Fitting a nanobody to a charged protein surface

How does a binder grip a surface where charged side chains sit beside hydrophobic ones? Every polar group it covers loses some water and needs a new partner, while the nonpolar patches call for a close fit. This site on an archaeal DUF2118 domain-containing protein poses that problem, mixing arginines and acidic residues with isoleucines, threonines and a tyrosine across its strands and loops. The structures and binding outcomes described here are all computed, with no measurements behind them.

The target sequence: MEKLPKLYVETTQEECVKDGKTLAECVVIMGNVEVWLKENEELPDFIDPSRAKFLKREVYDRFYLYVDRTEQKMTADVILVLPDGRTRIYLKKGDELMILPVEGFTKTLIANVGNRVRTGDAFAAVTTRKGEVHYLKPPKTGTVVFIDEITNRPHYLYYILPEE

The starting nanobody: EVQLVESGGGLVKPGGSLRLSCAASGRISSRSSLAWFRQAPGKEREFVSAINWRGSTFYADSVKGRFTISRDNAKNSLYLQMNSLRAEDTAVYYCAATGPGIYSGVAESYEYWGQGTLVTVSS

Predicted starting complex, target first:
Amino acid sequence: MEKLPKLYVETTQEECVKDGKTLAECVVIMGNVEVWLKENEELPDFIDPSRAKFLKREVYDRFYLYVDRTEQKMTADVILVLPDGRTRIYLKKGDELMILPVEGFTKTLIANVGNRVRTGDAFAAVTTRKGEVHYLKPPKTGTVVFIDEITNRPHYLYYILPEE
Amino acid sequence: EVQLVESGGGLVKPGGSLRLSCAASGRISSRSSLAWFRQAPGKEREFVSAINWRGSTFYADSVKGRFTISRDNAKNSLYLQMNSLRAEDTAVYYCAATGPGIYSGVAESYEYWGQGTLVTVSS
């Protein structure tokens, strides 16, 4: 599996297209049609820009900017393309996430981005200073969409899309 | 609770056709993807085809051009039209659904599974 997903974030038509050509890597969605365009590509004639939604490529590590951590909700529509090349995750503005901290003397990340984690399964493990191991398990089954490393320490936040 | 029930399997000669159906009971999310997987005896379950909530389709290379996936949201049903069948298509075929927002060719991404329907392609 490749290391990082690709992130695309909802934006305006003008951020993606000028004079019928893309200004950046973008995804264009109109009804049942989904078109994936590189930078400097022609927008297909069958796309009516006034009826389409545009998503622009973003640096994956900036995923956290599109989440309200207090409400634990997405603040924009995004698409994640996982490194396996076979899985896309579509998050909609207002979708709830589980945001779960990993804190301890030592920390081991067990689940990776794109992994499905069931309530009985550990997504991470931590130790106390005395060496006791604690396995961290999610309150609901879901799919890991982002793991954020917090501020100059190896503290992590798991962002998980719940199945229910 | 979502339940998926496959039907339409059977015995068919090479070159023949079958149409598989999958009926869902309970409420599938309007943003779920639906898929067909198959498992031949002694082999691991493999991806066949998926269709997302907007109608976008994905096919395993081994079935492209021969199989067609479709869904009928009004009937809460998934279909697989299988043409030009070959002996290697012999398997139990499973209907599966993701949770909301996921479109995948990987079995581990699917939350709900049917019991399967047997397709045998033999002379």

Residues are numbered sequentially along each chain, without an antibody numbering scheme. In the starting model, the binder's CDR3 loop pairs backbone to backbone with the target, its Gly101, Tyr103 and Gly105 hydrogen bonding to target Tyr90, Arg88 and Arg86 respectively. Binder Arg31 in CDR1 forms a salt bridge with target Asp95. In CDR2, binder Arg54 does the same with target Glu34, and binder Trp53 rests against target Tyr90. Each variant is made from, and compared with, the best design so far, called the parent.

Once I102Q is introduced, the predicted interaction weakens sharply. In the parent, Ile102 of CDR3 rests against target Thr143, but with glutamine there the binder has no reliable modelled position. The swap puts a polar amide where a branched hydrocarbon was, and that amide may be costly to strip of water.

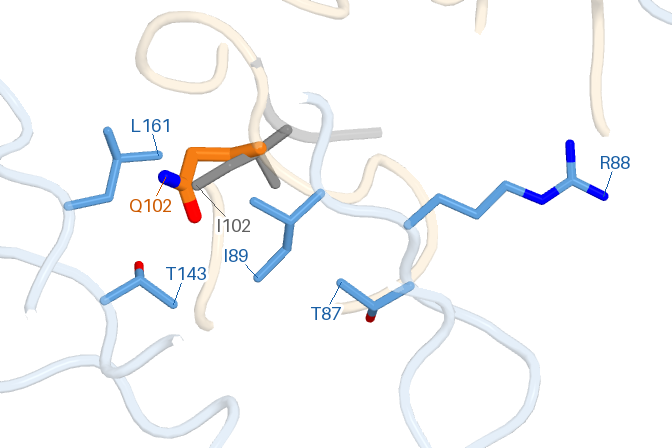
I102Q overlaid on the parent's pose, with the old side chain in gray, the new one in orange, and target Thr87, Arg88, Ile89, Thr143 and Leu161 in blue. In every panel, a dashed line is a polar contact in that particular model; the text goes by what most predictions agree on, which may be fewer bonds.

For F58W, the prediction flags a possible affinity gain. Phe58 in CDR2 has no lasting contact with the target, whereas tryptophan lies against target Arg86. The larger, electron-rich indole is a good partner for arginine, which plausibly explains the gain. Elsewhere, binder Arg54 adds a hydrogen bond to the backbone of target Gly31, and binder Tyr103 settles against target Tyr90. This variant becomes the parent.

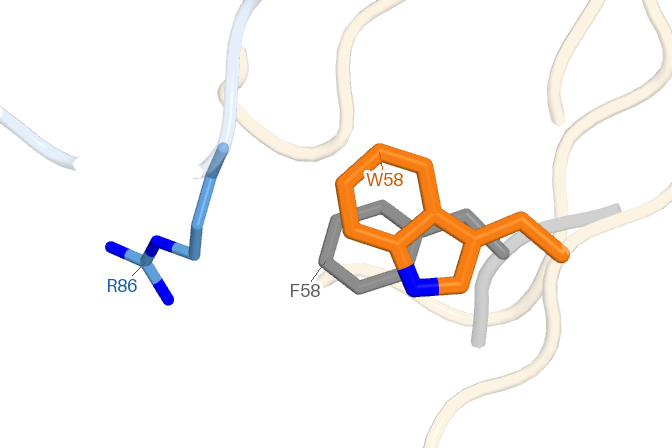
The F58W swap beside target Arg86.

The S32W variant is predicted to bind about as strongly as the parent. Neither serine nor tryptophan at this CDR1 position keeps hold of the target, so the added bulk seems to buy nothing. Binder Ile102 loses its contact with target Ile89, at little apparent cost. The swap is not kept.

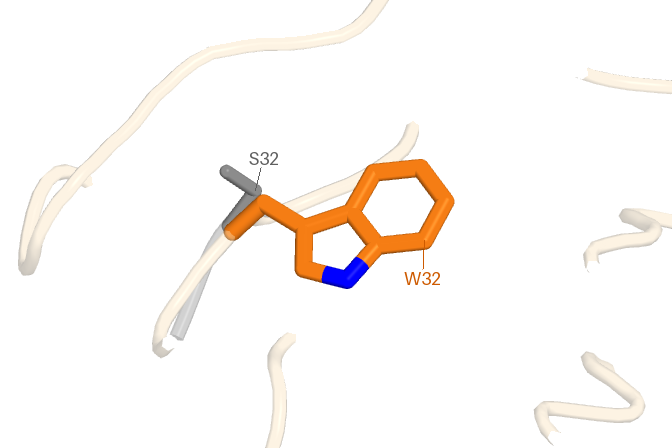
The S32W swap, with no target residue near enough to draw.

With I102S in place, the modelled interaction becomes far weaker. In this parent, binder Ile102 leans on target Ile89, a pairing of hydrophobic side chains, while the serine variant cannot be placed with confidence. Serine is short and polar, and probably cannot supply the same nonpolar surface.

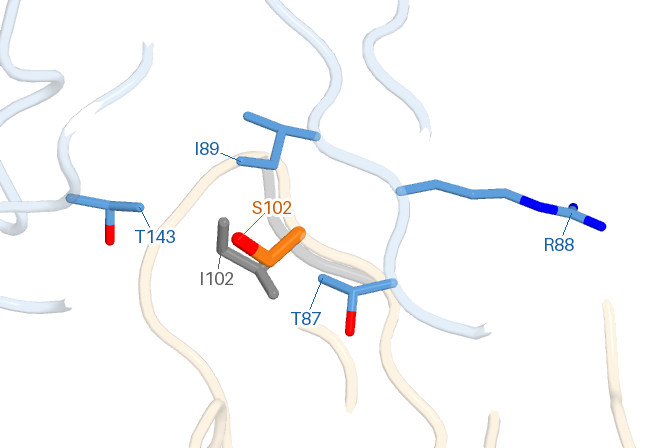
I102S overlaid on the parent's pose, near target Thr87, Arg88, Ile89 and Thr143.

G101P points to a large loss in predicted affinity. Binder Gly101 shares a backbone hydrogen bond with target Tyr90, and no dependable complex emerges with proline in its place. Proline lacks a backbone NH and restricts how the chain bends, either of which could upset that pairing.

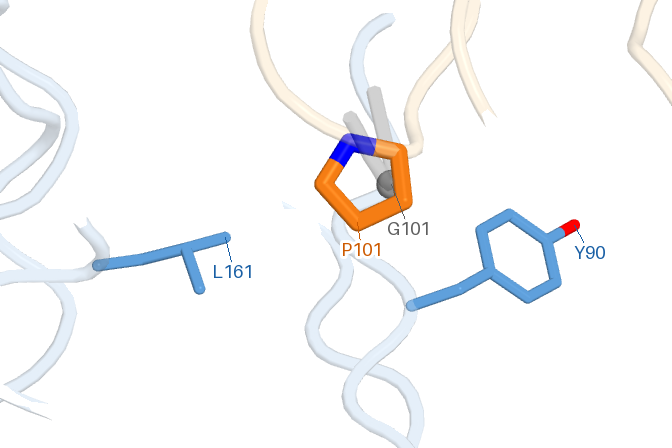
G101P overlaid on the parent's pose, near target Tyr90 and Leu161.

The G101V variant is expected to bind much less strongly. Valine has a backbone NH, yet the parent's pairing with target Tyr90 again gives way to an uncertain arrangement. Proline's peculiarities are therefore unlikely to be the whole story, and this position may need glycine's small size or flexibility.

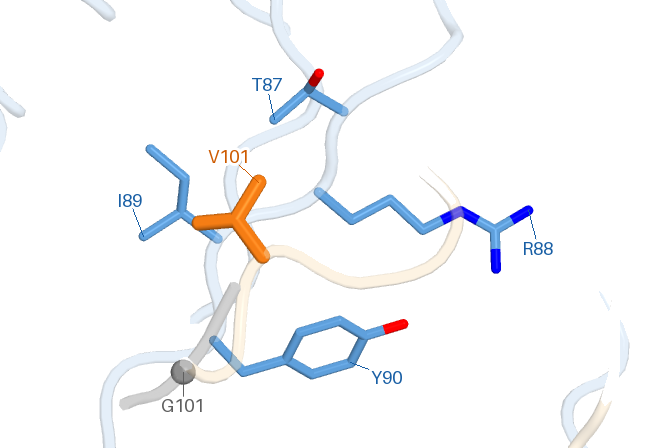
G101V overlaid on the parent's pose, alongside target Thr87 through Tyr90.

Once P100I is made, predicted binding falls steeply. Pro100 in CDR3 sits against target Glu163, whereas the isoleucine variant has no trustworthy placement. Isoleucine branches right next to the backbone, which might crowd this part of the loop, though the contacts do not establish a cause.

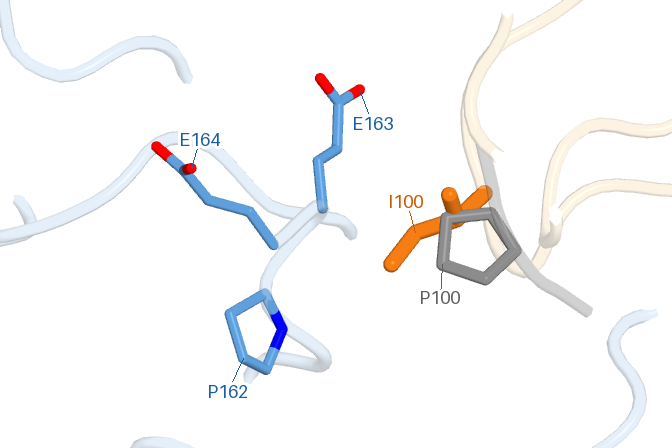
The P100I swap near target Pro162, Glu163 and Glu164.

For Y110F, the calculation signals a large affinity loss. Tyr110 in CDR3 only grazes target Arg116, yet removing its hydroxyl leaves the whole binding arrangement in doubt. So slight a contact does not explain the result. The hydroxyl could help support the loop's own shape, but that is a guess.

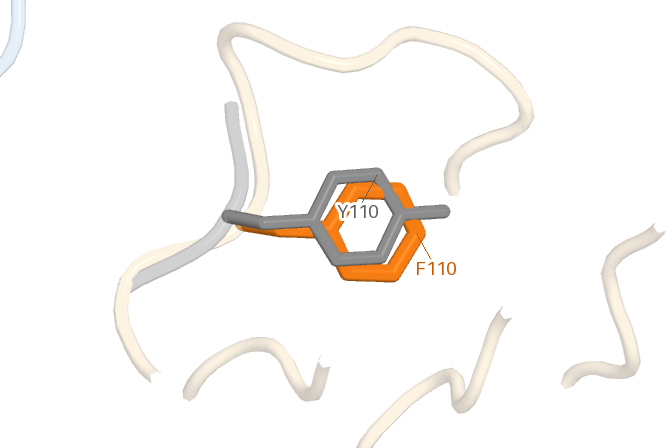
Y110F overlaid on the parent's pose, with no target residue close enough to show.

The I102Y variant probably binds far less strongly, according to the prediction. The parent's contact between binder Ile102 and target Ile89 gives way to a complex too uncertain to interpret. Tyrosine offers plenty of nonpolar surface, so the trouble may lie in its broad, flat shape or its polar tip.

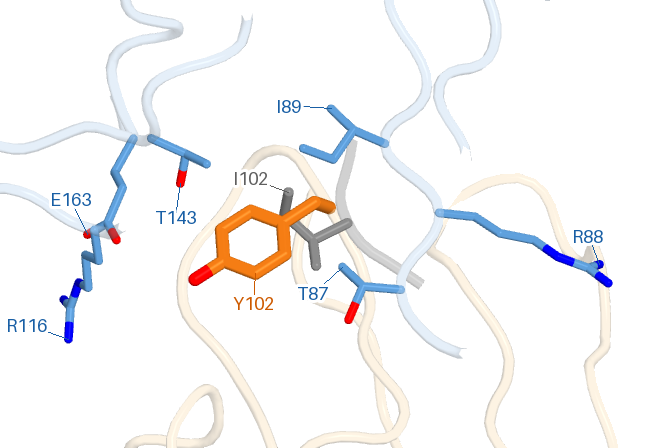
The I102Y swap among target Thr87, Arg88, Ile89, Arg116, Thr143 and Glu163.

When I102N is introduced, the computed interaction weakens greatly. Asparagine is nearer to isoleucine in size, but it brings an amide to a position that rested on target Ile89, and no convincing fit results. Together with glutamine and serine, it suggests that polar side chains suit this spot poorly, whatever their length.

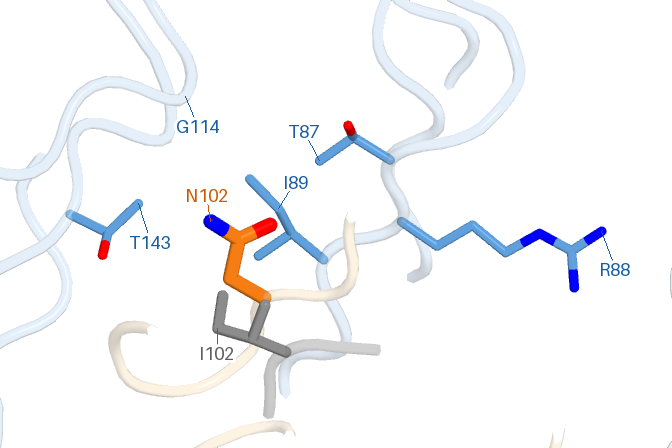
The I102N swap near target Thr87, Arg88, Ile89, Gly114 and Thr143.

S104D comes with a steep drop in predicted affinity. Ser104 in CDR3 nestles against target Thr87 and hydrogen bonds both to it and to the backbone of target Arg86. With aspartate, the binder's position is unresolved. A negative charge might look attractive near the target's arginines, but a carboxylate cannot donate a hydrogen bond as serine's hydroxyl can, and it may also be too large.

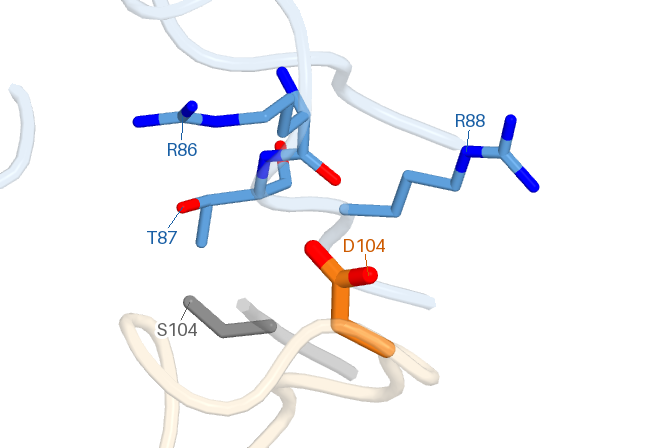
The S104D swap beside target Arg86, Thr87 and Arg88.

The G101I variant is predicted to bind far more weakly. Where glycine pairs with the backbone of target Tyr90, isoleucine yields no reliable bound structure. It branches near the backbone as valine does and is larger still, so a lack of room is again a reasonable reading.

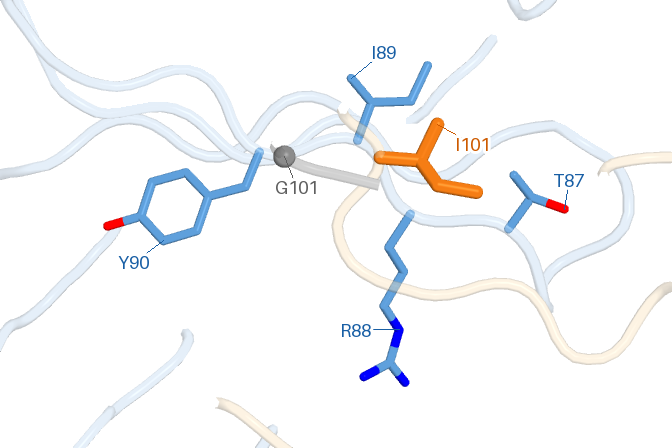
The G101I swap alongside target Thr87 through Tyr90.

Once E111Y is introduced, the predicted interaction strengthens. Glu111 in CDR3 lies against target Arg116 and Glu163, which puts its negative charge close to another. Tyrosine keeps both contacts, removes the like-charge pairing and adds a hydrogen bond to target Thr143. Relief of repulsion and the new bond may both contribute, even though binder Ile102 eases away from target Ile89. The parent now carries F58W/E111Y.

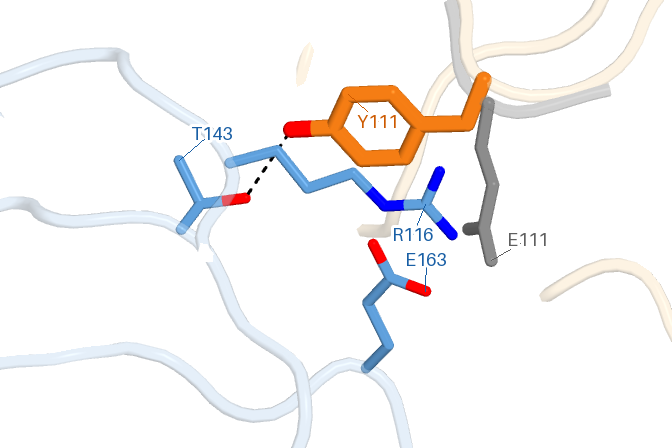
The E111Y swap with target Arg116, Thr143 and Glu163.

For G101I on this new parent, the prediction again flags a large affinity loss. The parent retains the backbone bond from its Gly101 to target Tyr90, and the isoleucine variant still cannot be positioned with any certainty. A gain elsewhere in CDR3 does not appear to relax the need for glycine.

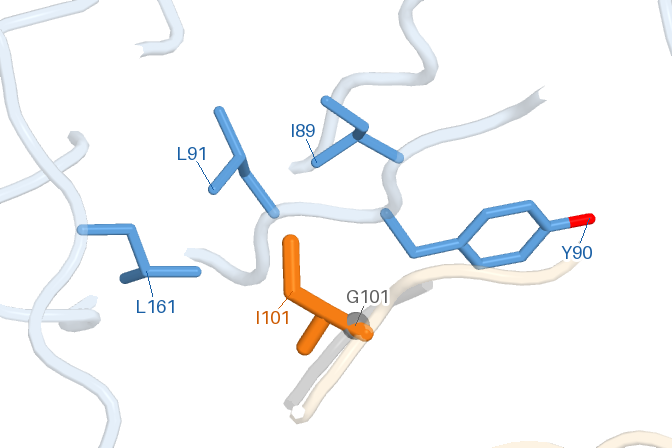
The G101I swap near target Ile89, Tyr90, Leu91 and Leu161.

The V106A variant is expected to bind about as well as the parent. Val106 in CDR3 rests on target Arg86, while the smaller alanine only brushes target Asp84, Arg86 and Thr87. Valine's extra contact therefore seems to contribute little. With no clear advantage to alanine, the parent keeps valine.

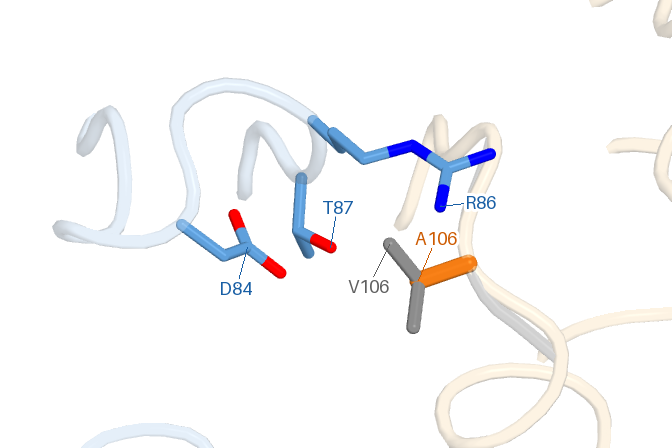
The V106A swap beside target Asp84, Arg86 and Thr87.

With I102Y added to the F58W/E111Y parent, modelled binding weakens severely. Here binder Ile102 only lightly touches target Thr87, Arg88, Ile89 and Thr143. Tyrosine presses against target Thr87, Ile89 and Thr143 and hydrogen bonds to the last, but binder Ser104 loses its bond to the backbone of target Arg86. The ring may win its contacts by displacing the neighboring stretch of loop, a reminder that more contact need not mean a better fit.

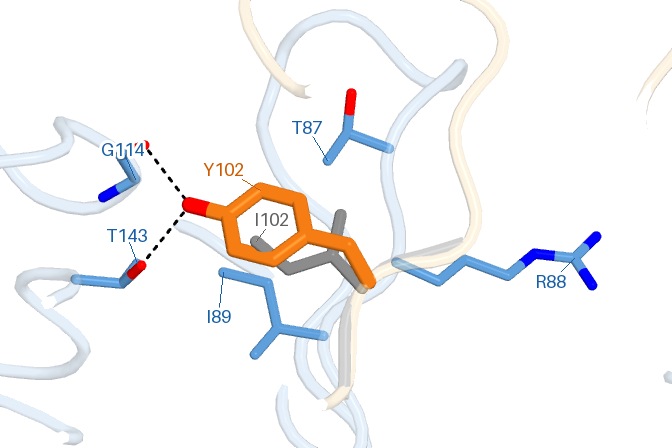
The I102Y swap among target Thr87, Arg88, Ile89, Gly114 and Thr143.

P100H registers little change in predicted affinity. Histidine preserves proline's contact with target Glu163 and also reaches target Leu161, while binder Arg54 loses its hydrogen bond to the backbone of target Gly31. Proline thus appears replaceable, and the earlier result with isoleucine probably reflects that side chain's particular shape or chemistry. The parent keeps proline.

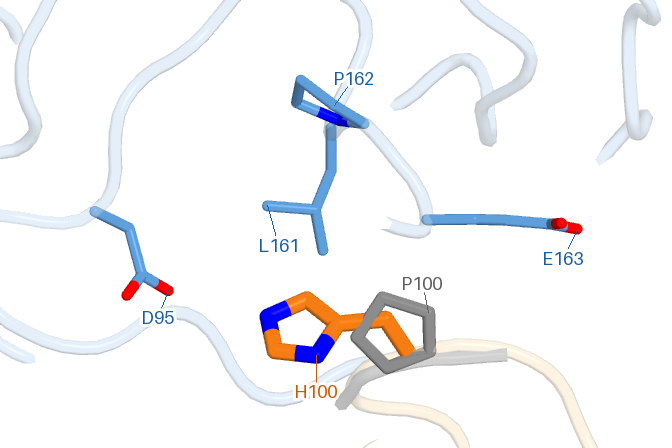
The P100H swap near target Asp95, Leu161, Pro162 and Glu163.

The S104Q variant is computed to bind much less strongly. Serine's bonds to target Arg86 and Thr87 are traded for contact with target Arg88, including backbone and side-chain hydrogen bonds. Binder Ile102 regains target Ile89, and binder Tyr103 touches and hydrogen bonds to target Glu34. However, target Arg86 loses both its contact with binder Trp58 and its backbone pairing with binder Gly105, and binder Arg54 lets go of target Gly31. The longer side chain seems to shift the interface, and the new contacts apparently fail to repay the losses.

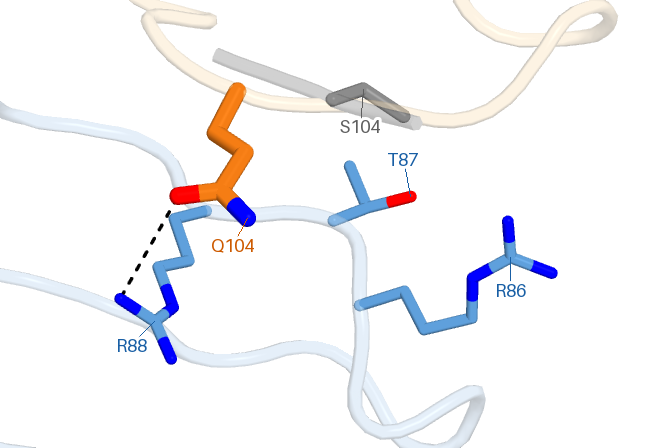
The S104Q swap beside target Arg86, Thr87 and Arg88.

The best design overall is F58W/E111Y, which has a confidently modelled interface and is predicted to bind far better than the starting nanobody.

Its sequence: EVQLVESGGGLVKPGGSLRLSCAASGRISSRSSLAWFRQAPGKEREFVSAINWRGSTWYADSVKGRFTISRDNAKNSLYLQMNSLRAEDTAVYYCAATGPGIYSGVAESYYYWGQGTLVTVSS

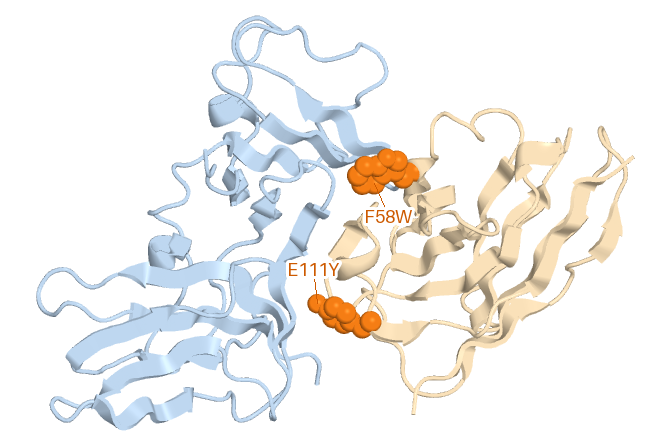
The whole final complex, with the target in pale blue, the binder in pale orange and the F58W/E111Y side chains as orange spheres.

For this target, the predictions favor a binder whose CDR3 pairs with the backbone of target Arg86, Arg88 and Tyr90, through binder Gly105, Tyr103 and Gly101. Within that stretch, they prefer glycine at binder position 101, the compact hydrocarbon of isoleucine at 102, and serine's small hydroxyl at 104, facing target Thr87. Around this core, they favor tryptophan at binder position 58 against target Arg86, and a neutral tyrosine at 111 that lies against target Arg116 and Glu163 while bonding to target Thr143. The final model also keeps binder Trp53 on target Tyr90 and the salt bridges from binder Arg31 and Arg54 to target Asp95 and Glu34, although no swap tests their worth.

On the binder, the predictions argue against proline or branched side chains at 101, polar or bulky aromatic ones at 102, and longer or charged ones at 104. They also disfavor isoleucine at 100, loss of the hydroxyl at 110, and a negative charge at 111. There is more freedom at binder positions 32 and 106, and histidine is tolerated at 100. Added contacts are expected to help most when they leave the CDR3 hydrogen bonds to the target's backbone undisturbed.